Student: What surface of the target does this nanobody cover?

Tutor: It lies across several strands and nearby loops of a bacterial citrate lyase acyl carrier protein, reaching a helix at one edge. Every structure and effect here is a prediction, with no binding measurements behind it.

Student: The target sequence is: MNIKKQAISGTLLSNDCLVAIEPGDGDIEIQIESIVKDAFGDQIEKAIREKLSEMNIVSCRVKIEDKGALDCTIKARVEVAVNRSYE

The starting nanobody is: QVQLVESGGGLVQTGGSLRLSCAASGRTLDDYFVGWFRQAPGKEREFVSSIIVSNGWTFYANSVKGRFTISRDNAKNTVYLQMNSLKAEDTAVYYCAAVELADVDSASFGEDAYWGQGTQVTVSS

The two are predicted to dock like this:
């Protein structure tokens, strides 16, 4: 499935994240803003890429503003955003 | 509750520019996801551009990327859409809409969104 439009999932509350997704140019680009970026930025990116791979997404742009979300929360927000991008 | 008023529409020739304004009252837009939509006669309303006011993230439909720019002025509680290199297919009524960020998961710009009245943009050749 290809991302057809921008979509957003999540909140900017503590322990949550806001995820935005939009169509890409043939690859996956991820922009991360996080209160724990220095310590966990690679882990956040990995969670996003794992969920995108599970959903067979090969081209998109993702922006995430993380307020300390668990990996499972990040993955859930990514999945919702992807699903809304098909609507 | 927030009220939105669009302005800045009008008649312009192909290649021209217009700036639309979406002025908000009642609530600050800081907690809102704000978007511009347009509807041409006989067509469904379509997404044009949006901005998350709190962090300044912007989004664009592919048809307007590189030509339109969304921005904000928090002091005026206003979101703008700068439209450059206008084409005949940009002719439509342009609507501003706002949704609280906490509601983004449950609804996009739909029934739970606050909508303005619209402003007409007409691009002539």
């Amino acid at each position: 499935m290809n991302i057809k439009k921008q979509a957003i999932s999540g909140t900017l509350l503590s322990n949550d994240c806001l995820v935005a997704i939009e169509p890409g140019d043939g690859d996956i680009e991820i922009q991360i803003e996080s209160i724990v970026k220095d310590a966990f930025g690679d882990q956040i990116e990995k969670a996003i890429r794992e969920k995108l791979s599970e959903m067979n997404i090969v081209s998109c742009r993702v922006k995430i503003e993380d307020k300390g979300a668990l990996d499972c929360t990040i993955k859930a927000r990514v999945e919702v955003a992807v699903n809304r991008s098909y609507e | 509750q927030v009220q939105l008023v669009e302005s800045g529409g009008g008649l312009v020739q192909t290649g021209g520019s217009l700036r639309l304004s979406c002025a908000a009252s009642g609530r600050t837009l800081d907690d809102y996801f704000v978007g511009w939509f347009r509807q041409a006669p006989g067509k469904e309303r379509e997404f044009v551009s949006s901005i998350i006011v709190s962090n300044g993230w912007t989004f664009y439909a592919n048809s307007v990327k590189g030509r339109f720019t969304i921005s904000r002025d928090n002091a005026k509680n206003t979101v703008y859409l700068q439209m450059n290199s206008l084409k005949a297919e940009d002719t439509a009524v342009y609507y501003c809409a706002a949704v609280e960020l906490a509601d983004v998961d449950s609804a996009s710009f739909g029934e739970d969104a606050y909508w303005g009245q619209g402003t007409q943009v007409t691009v002539s050749s």

How do they meet?

Tutor: Numbering runs sequentially along each chain, without an antibody scheme. In the binder's CDR2, W57 rests on target A20, K63, I64 and E65, and F59 on target Q6, I8 and A20. CDR1's F33 also meets target I8, while CDR3's D105 makes polar contacts. This design is our first baseline, and mutations are always in the binder.

Student: What happens with W57M and S108W?

Tutor: The candidate ranks worse, and no reliable pose emerges. Methionine replaces a broad ring lying across the target's strands, which may cost packing, but CDR3 also gains bulk where S108 has no stable contact.

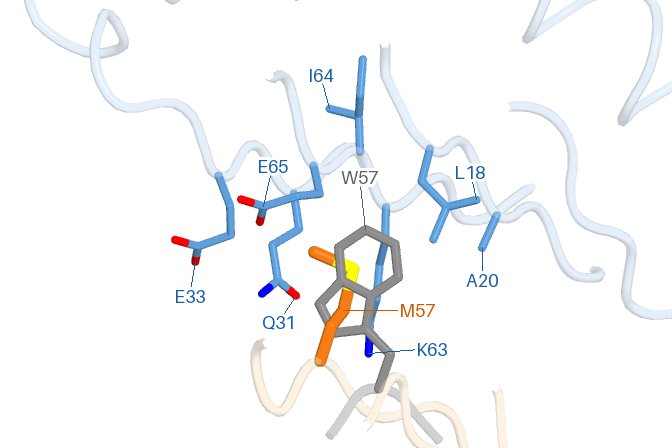
W57M near target A20, K63 and E65, with the old side chain gray, the new one orange and target residues blue. Here and below, any dashes link polar atoms that lie close in one sampled model; some don't hold up in repeat predictions, and the text doesn't count them.

Student: And F59Y with S106E?

Tutor: Predicted binding is weaker. Tyrosine adds a hydroxyl to the ring beside target I8 and A20, and glutamate replaces a CDR3 serine that grazes target R84. The placement is too uncertain to show whether a salt bridge forms.

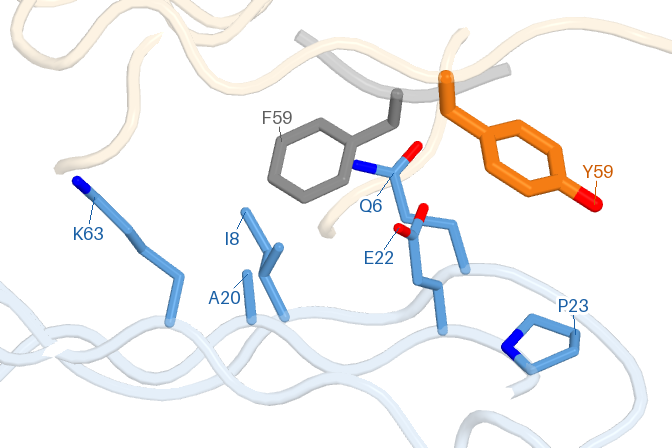
F59Y beside target Q6, I8 and A20.

Student: How about W57F, F59L, L101D and D105S?

Tutor: They are predicted to be deleterious together. Both CDR2 aromatics shrink, a charge replaces the leucine near target L12, and the aspartate paired with target R77 goes. Without a trustworthy pose, these effects cannot be separated.

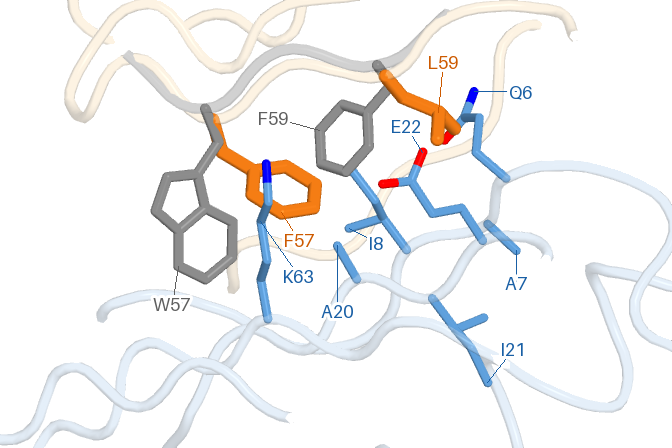
W57F and F59L overlaid on the baseline pose, near target I8, A20 and K63.

Student: What about W57Y, F59T and S108N?

Tutor: This ranks worse, with no settled docking. Tyrosine is smaller than tryptophan and threonine much smaller than phenylalanine, so I suspect poorer coverage around target A20.

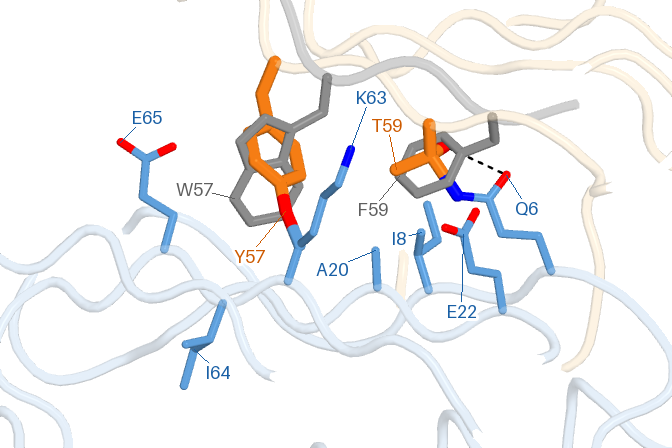
W57Y and F59T near target I8, A20 and K63.

Student: And W57M with V104Q and S106Q?

Tutor: Binding is predicted to be weaker, and the pose is unresolved. Besides removing the tryptophan ring, this puts polar glutamines into CDR3, where the old residues skim target I8, G10 and R84. Either change could matter.

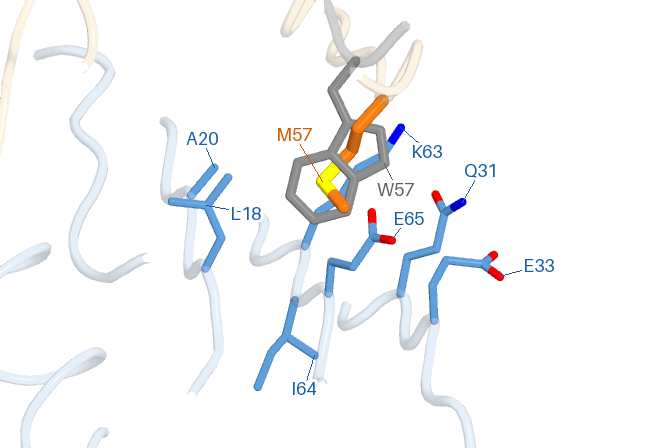
W57M near target L18, A20 and K63.

Student: What do F59Y, S106D and A107Q do?

Tutor: They rank worse. An acid near target R84 sounds complementary, but it comes with a longer neighbor and a hydroxyl on the ring over target I8. No dependable arrangement shows what each touches.

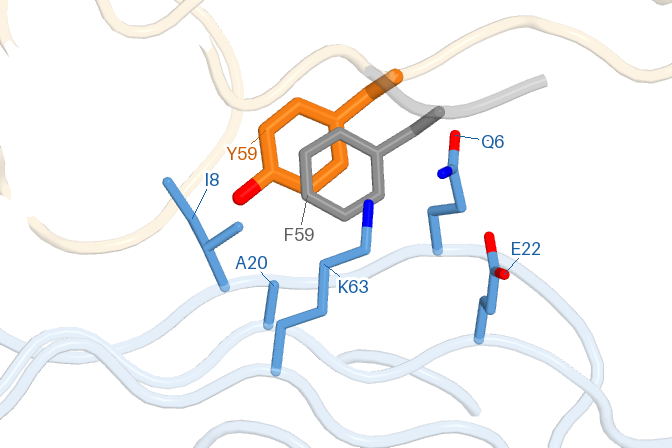
F59Y near target Q6, I8 and E22.

Student: How do F33T, S50N and W57E fare?

Tutor: The set is predicted to be deleterious, leaving the docking uncertain. The ring against target I8 goes, and CDR2 grows beside target Q6. Glutamate at binder 57 could pair with target K63, but lost packing and nearby target E65 may count against it.

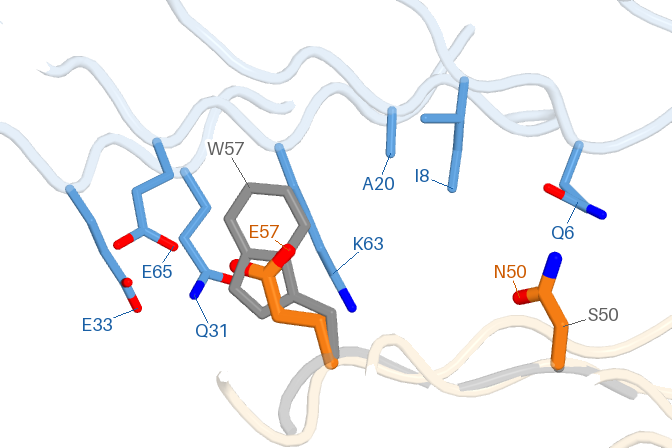
W57E and S50N overlaid on the baseline pose, near target Q6, K63 and E65.

Student: And F33I, T58H and L101I?

Tutor: The baseline stays, since this ranks worse. The isoleucines reshape side chains near target I8 and L12. Binder T58 bonds to target K63 through its backbone, which histidine could also do, and without a credible pose the cause is unclear.

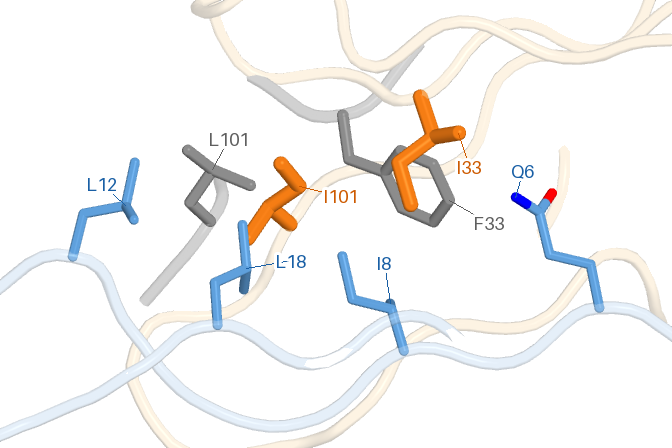
F33I and L101I near target I8, L12 and L18.

Student: What about S54A, D105S, A107G and E111D?

Tutor: This ranks better and becomes the baseline. Binder 105 gives up its salt bridge to target R77 and hydrogen bonds to target G10 and R84, so those appear dispensable. G107 brushes target A7, I8 and R84, while A54 still grazes target L12 and D111 has no lasting contact. Smaller side chains may let CDR3 settle differently.

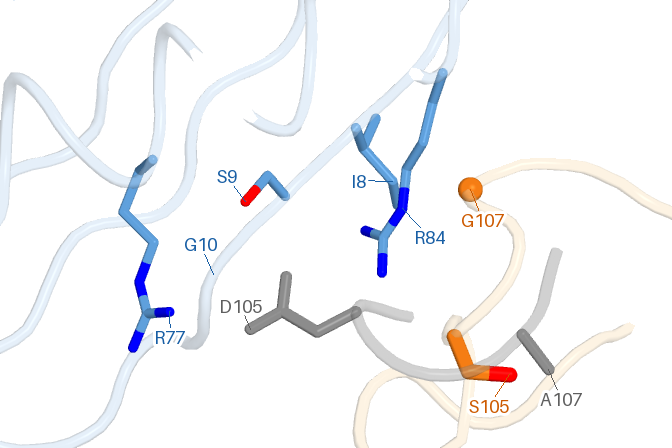
D105S and A107G near target G10, R77 and R84.

Student: Next, D103R, S108Y and D112Y?

Tutor: Predicted binding is stronger, and all three carry forward. Y108 lies against target K5 and Q6, where serine only skims K5; a flat ring suits the carbon stretches of those long side chains. Binder S105 and S106 gain backbone hydrogen bonds with target I8 and Q6, respectively. R103 and Y112 make no steady contact, though removing two acids could contribute.

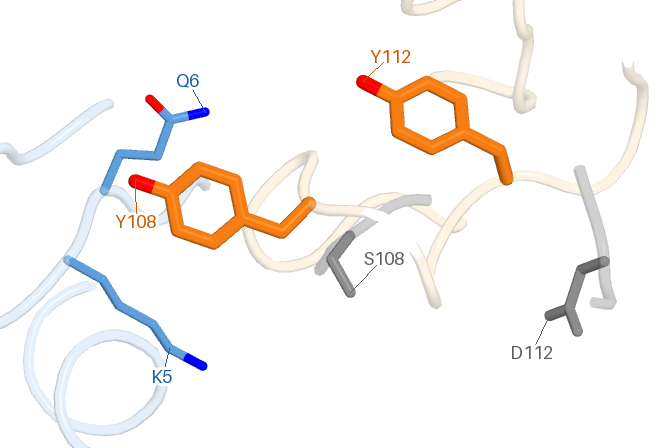
S108Y and D112Y with target K5 and Q6, the old binder overlaid on the new pose.

Student: What comes of F59K, G107R and Y108F?

Tutor: The candidate ranks far worse and has no reliable pose. Lysine might reach target E22, but it replaces the ring covering target I8 and A20. Arginine may also crowd the loop near target Q6, and the lost hydroxyl at binder 108 cannot be judged separately.

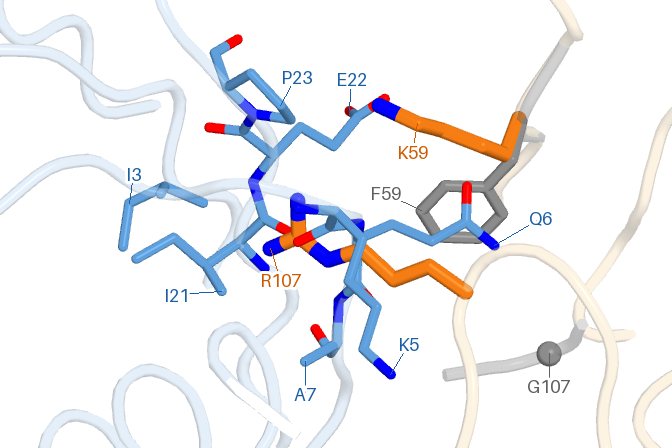
F59K and G107R overlaid on the baseline pose, near target K5, Q6 and E22.

Student: And F59K with L101M and V104A?

Tutor: Predicted binding is much weaker, with the placement in doubt. Binder F59 and V104 both cover target I8, so swapping them for a charge and a methyl group plausibly exposes that hydrophobic spot. The leucine replaced at binder 101 has only a glancing contact with target L18.

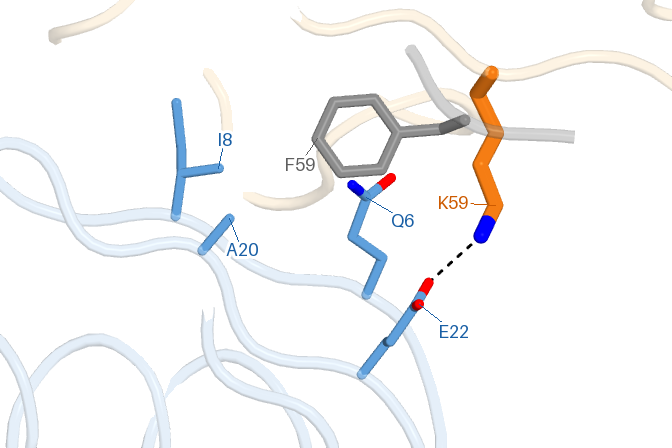
F59K near target I8, A20 and E22.

Student: How about F33V and Y108R?

Tutor: The pair is predicted to be beneficial, giving a new baseline. R108 still leans on target K5 and hydrogen-bonds to the backbone of target Q6, R84 and E87, perhaps offsetting the like charge of K5. V33 and F59 of the binder lose contact with target I8, and S106 loses its bond to target Q6. The CDR1 ring seems unnecessary here.

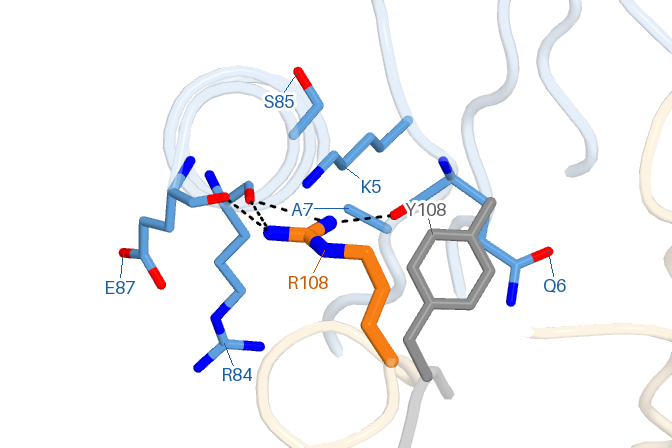
Y108R near target K5, Q6, R84 and E87.

Student: What about S106G and R108N?

Tutor: They rank better and are kept. N108 trades the arginine's contacts for a backbone-to-backbone bond with target Q6, removing the charge beside target K5. Binder Y60 and V104 gain backbone bonds to target Q6 and R84, and F59 returns to target I8. Binder W57, T58 and F59 lose contacts with target E33, K63 and E22, respectively. G106 touches only lightly, but its flexibility may help the loop fit.

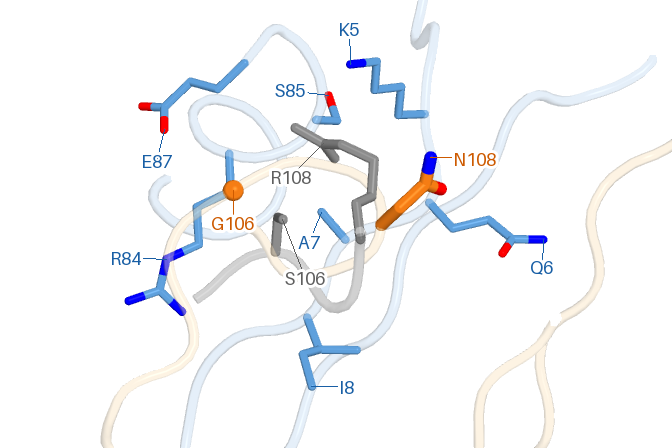
R108N and S106G near target K5, Q6 and R84.

Student: And L101R, V104F and S105G?

Tutor: These rank worse. R101 reaches target I8 as well as L18, and F104 spreads over target Q6, A7 and I8, while G105 makes only light contact. However, binder 104 loses its bond to target R84, and binder I52, N55 and F59 leave target L18, L12 and I8, respectively. Despite new contacts elsewhere, the larger CDR3 residues may be displacing CDR2.

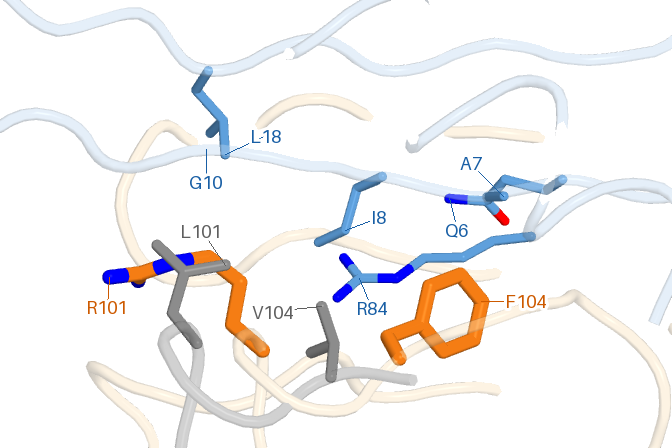
V104F and L101R near target I8, L18 and R84.

Student: What do V99I, E100L and N108Y give?

Tutor: Stronger predicted binding, so this becomes the baseline. Y108 keeps the backbone bond to target Q6 and adds ring contact with target K5 and Q6. Binder W57 regains its hydrogen bond to target E33, while L101 leaves target L18. I99 and L100 have no steady target contact but might support CDR3, so tyrosine cannot take sole credit.

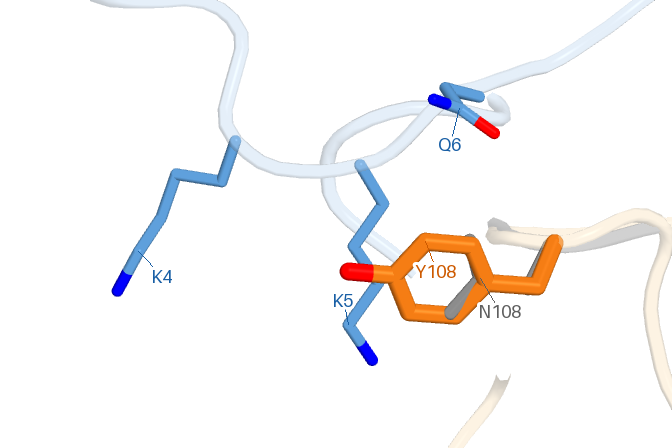
N108Y beside target K4, K5 and Q6.

Student: How about N55I, W57M, S105Y and G106E?

Tutor: Together they are predicted to be strongly deleterious. I55 cannot make asparagine's hydrogen bond to target E65. M57 retains only target L18 and K63 from tryptophan's broad footprint, losing the bond to target E33. Y105 gains target T11 and L12, but E106 has no stable partner, and binder Y60 and V104 lose their backbone bonds. The new contacts apparently cannot compensate.

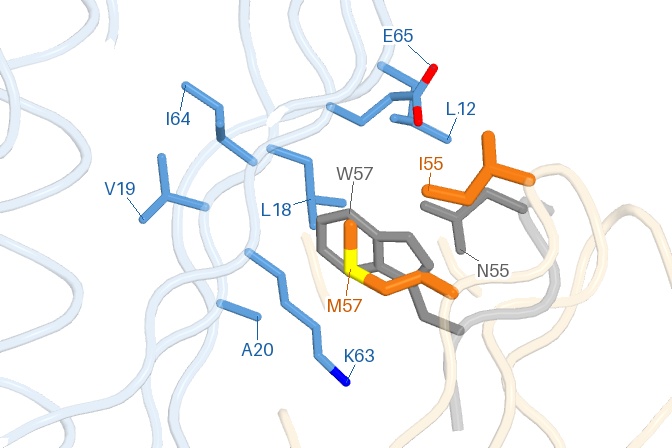
W57M and N55I near target L12, L18, K63 and E65.

Student: And A54R with F59Y?

Tutor: This ranks far worse. R54 presses more closely on target L12, while Y59 keeps target Q6 and A20 but exchanges I8 for K63. The hydroxyl may draw the ring off its hydrophobic partner, though the contacts only partly explain so large a drop, and arginine could share responsibility.

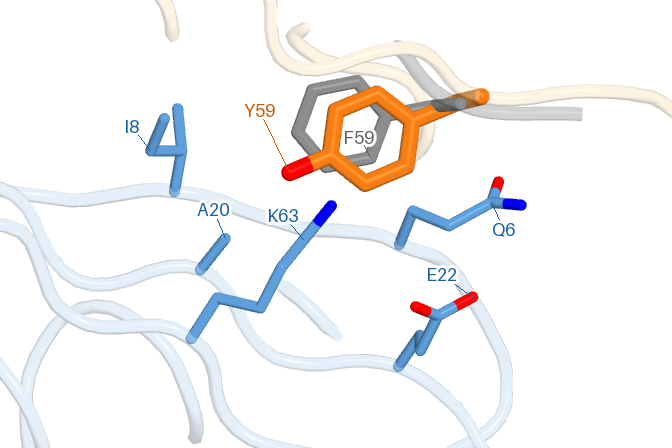
F59Y near target Q6, I8, A20 and K63.

Student: What about A102E, S105T and Y108G?

Tutor: Predicted binding is much weaker. G108 keeps the backbone bond to target Q6 but has no side chain to cover K5 and Q6. T105 gains a backbone bond to target R84, and E102 finds no partner. Lost ring packing is a plausible cause, as is a floppier loop or the added charge.

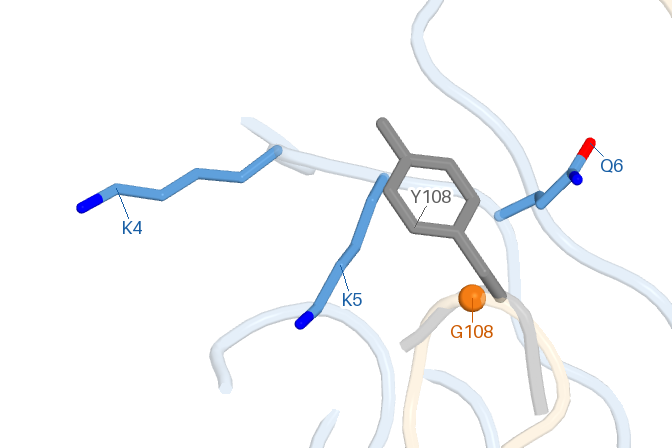
Y108G beside target K4, K5 and Q6.

Student: With those all compared, which design ranks best?

Tutor: The baseline formed by V99I, E100L and N108Y. It ranks far better than the start, with a confidently predicted interface, and also carries F33V, S54A, D103R, D105S, S106G, A107G, E111D and D112Y.

Its sequence is: QVQLVESGGGLVQTGGSLRLSCAASGRTLDDYVVGWFRQAPGKEREFVSSIIVANGWTFYANSVKGRFTISRDNAKNTVYLQMNSLKAEDTAVYYCAAILLARVSGGYFGDYAYWGQGTQVTVSS

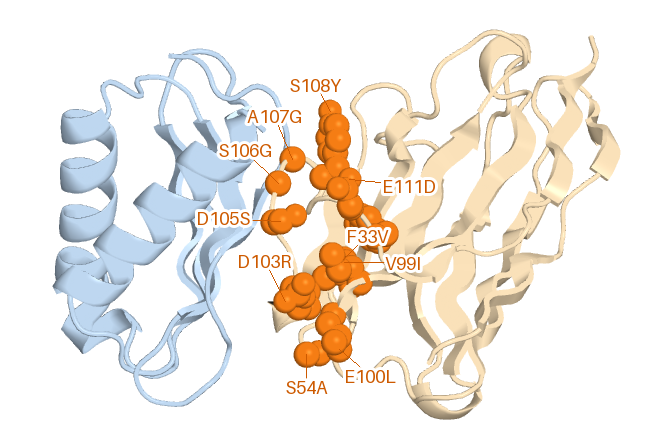
The final complex, with the target pale blue, the binder pale orange and side chains that differ from the start as orange spheres.

Student: So what does this target want from a binder?

Tutor: The predictions favor hydrophobic cover over its strands, with hydrogen bonds around the edges. Binder I52, F59, V104 and F109 surround target I8. Tryptophan at binder 57 spans target L18, A20 and K63 through E65 and bonds to target E33, while binder N55 offers a polar partner to target E65. Binder framework K65 pairs with target E22, though it sits near the like charge of target R61.

In CDR3, they favor small residues at 105 through 107 and tyrosine at 108 against target K5 and Q6, although arginine and asparagine there also appear in improved candidates. Backbone bonds link binder Y60 and Y108 to target Q6, and binder V104 and G107 to target R84.

They disfavor replacing binder W57 or F59, even with another aromatic, adding bulk at 104 through 107, or putting an acid at 106. Every candidate doing so ranks worse, but each carries several mutations, so these preferences are inferences from combinations.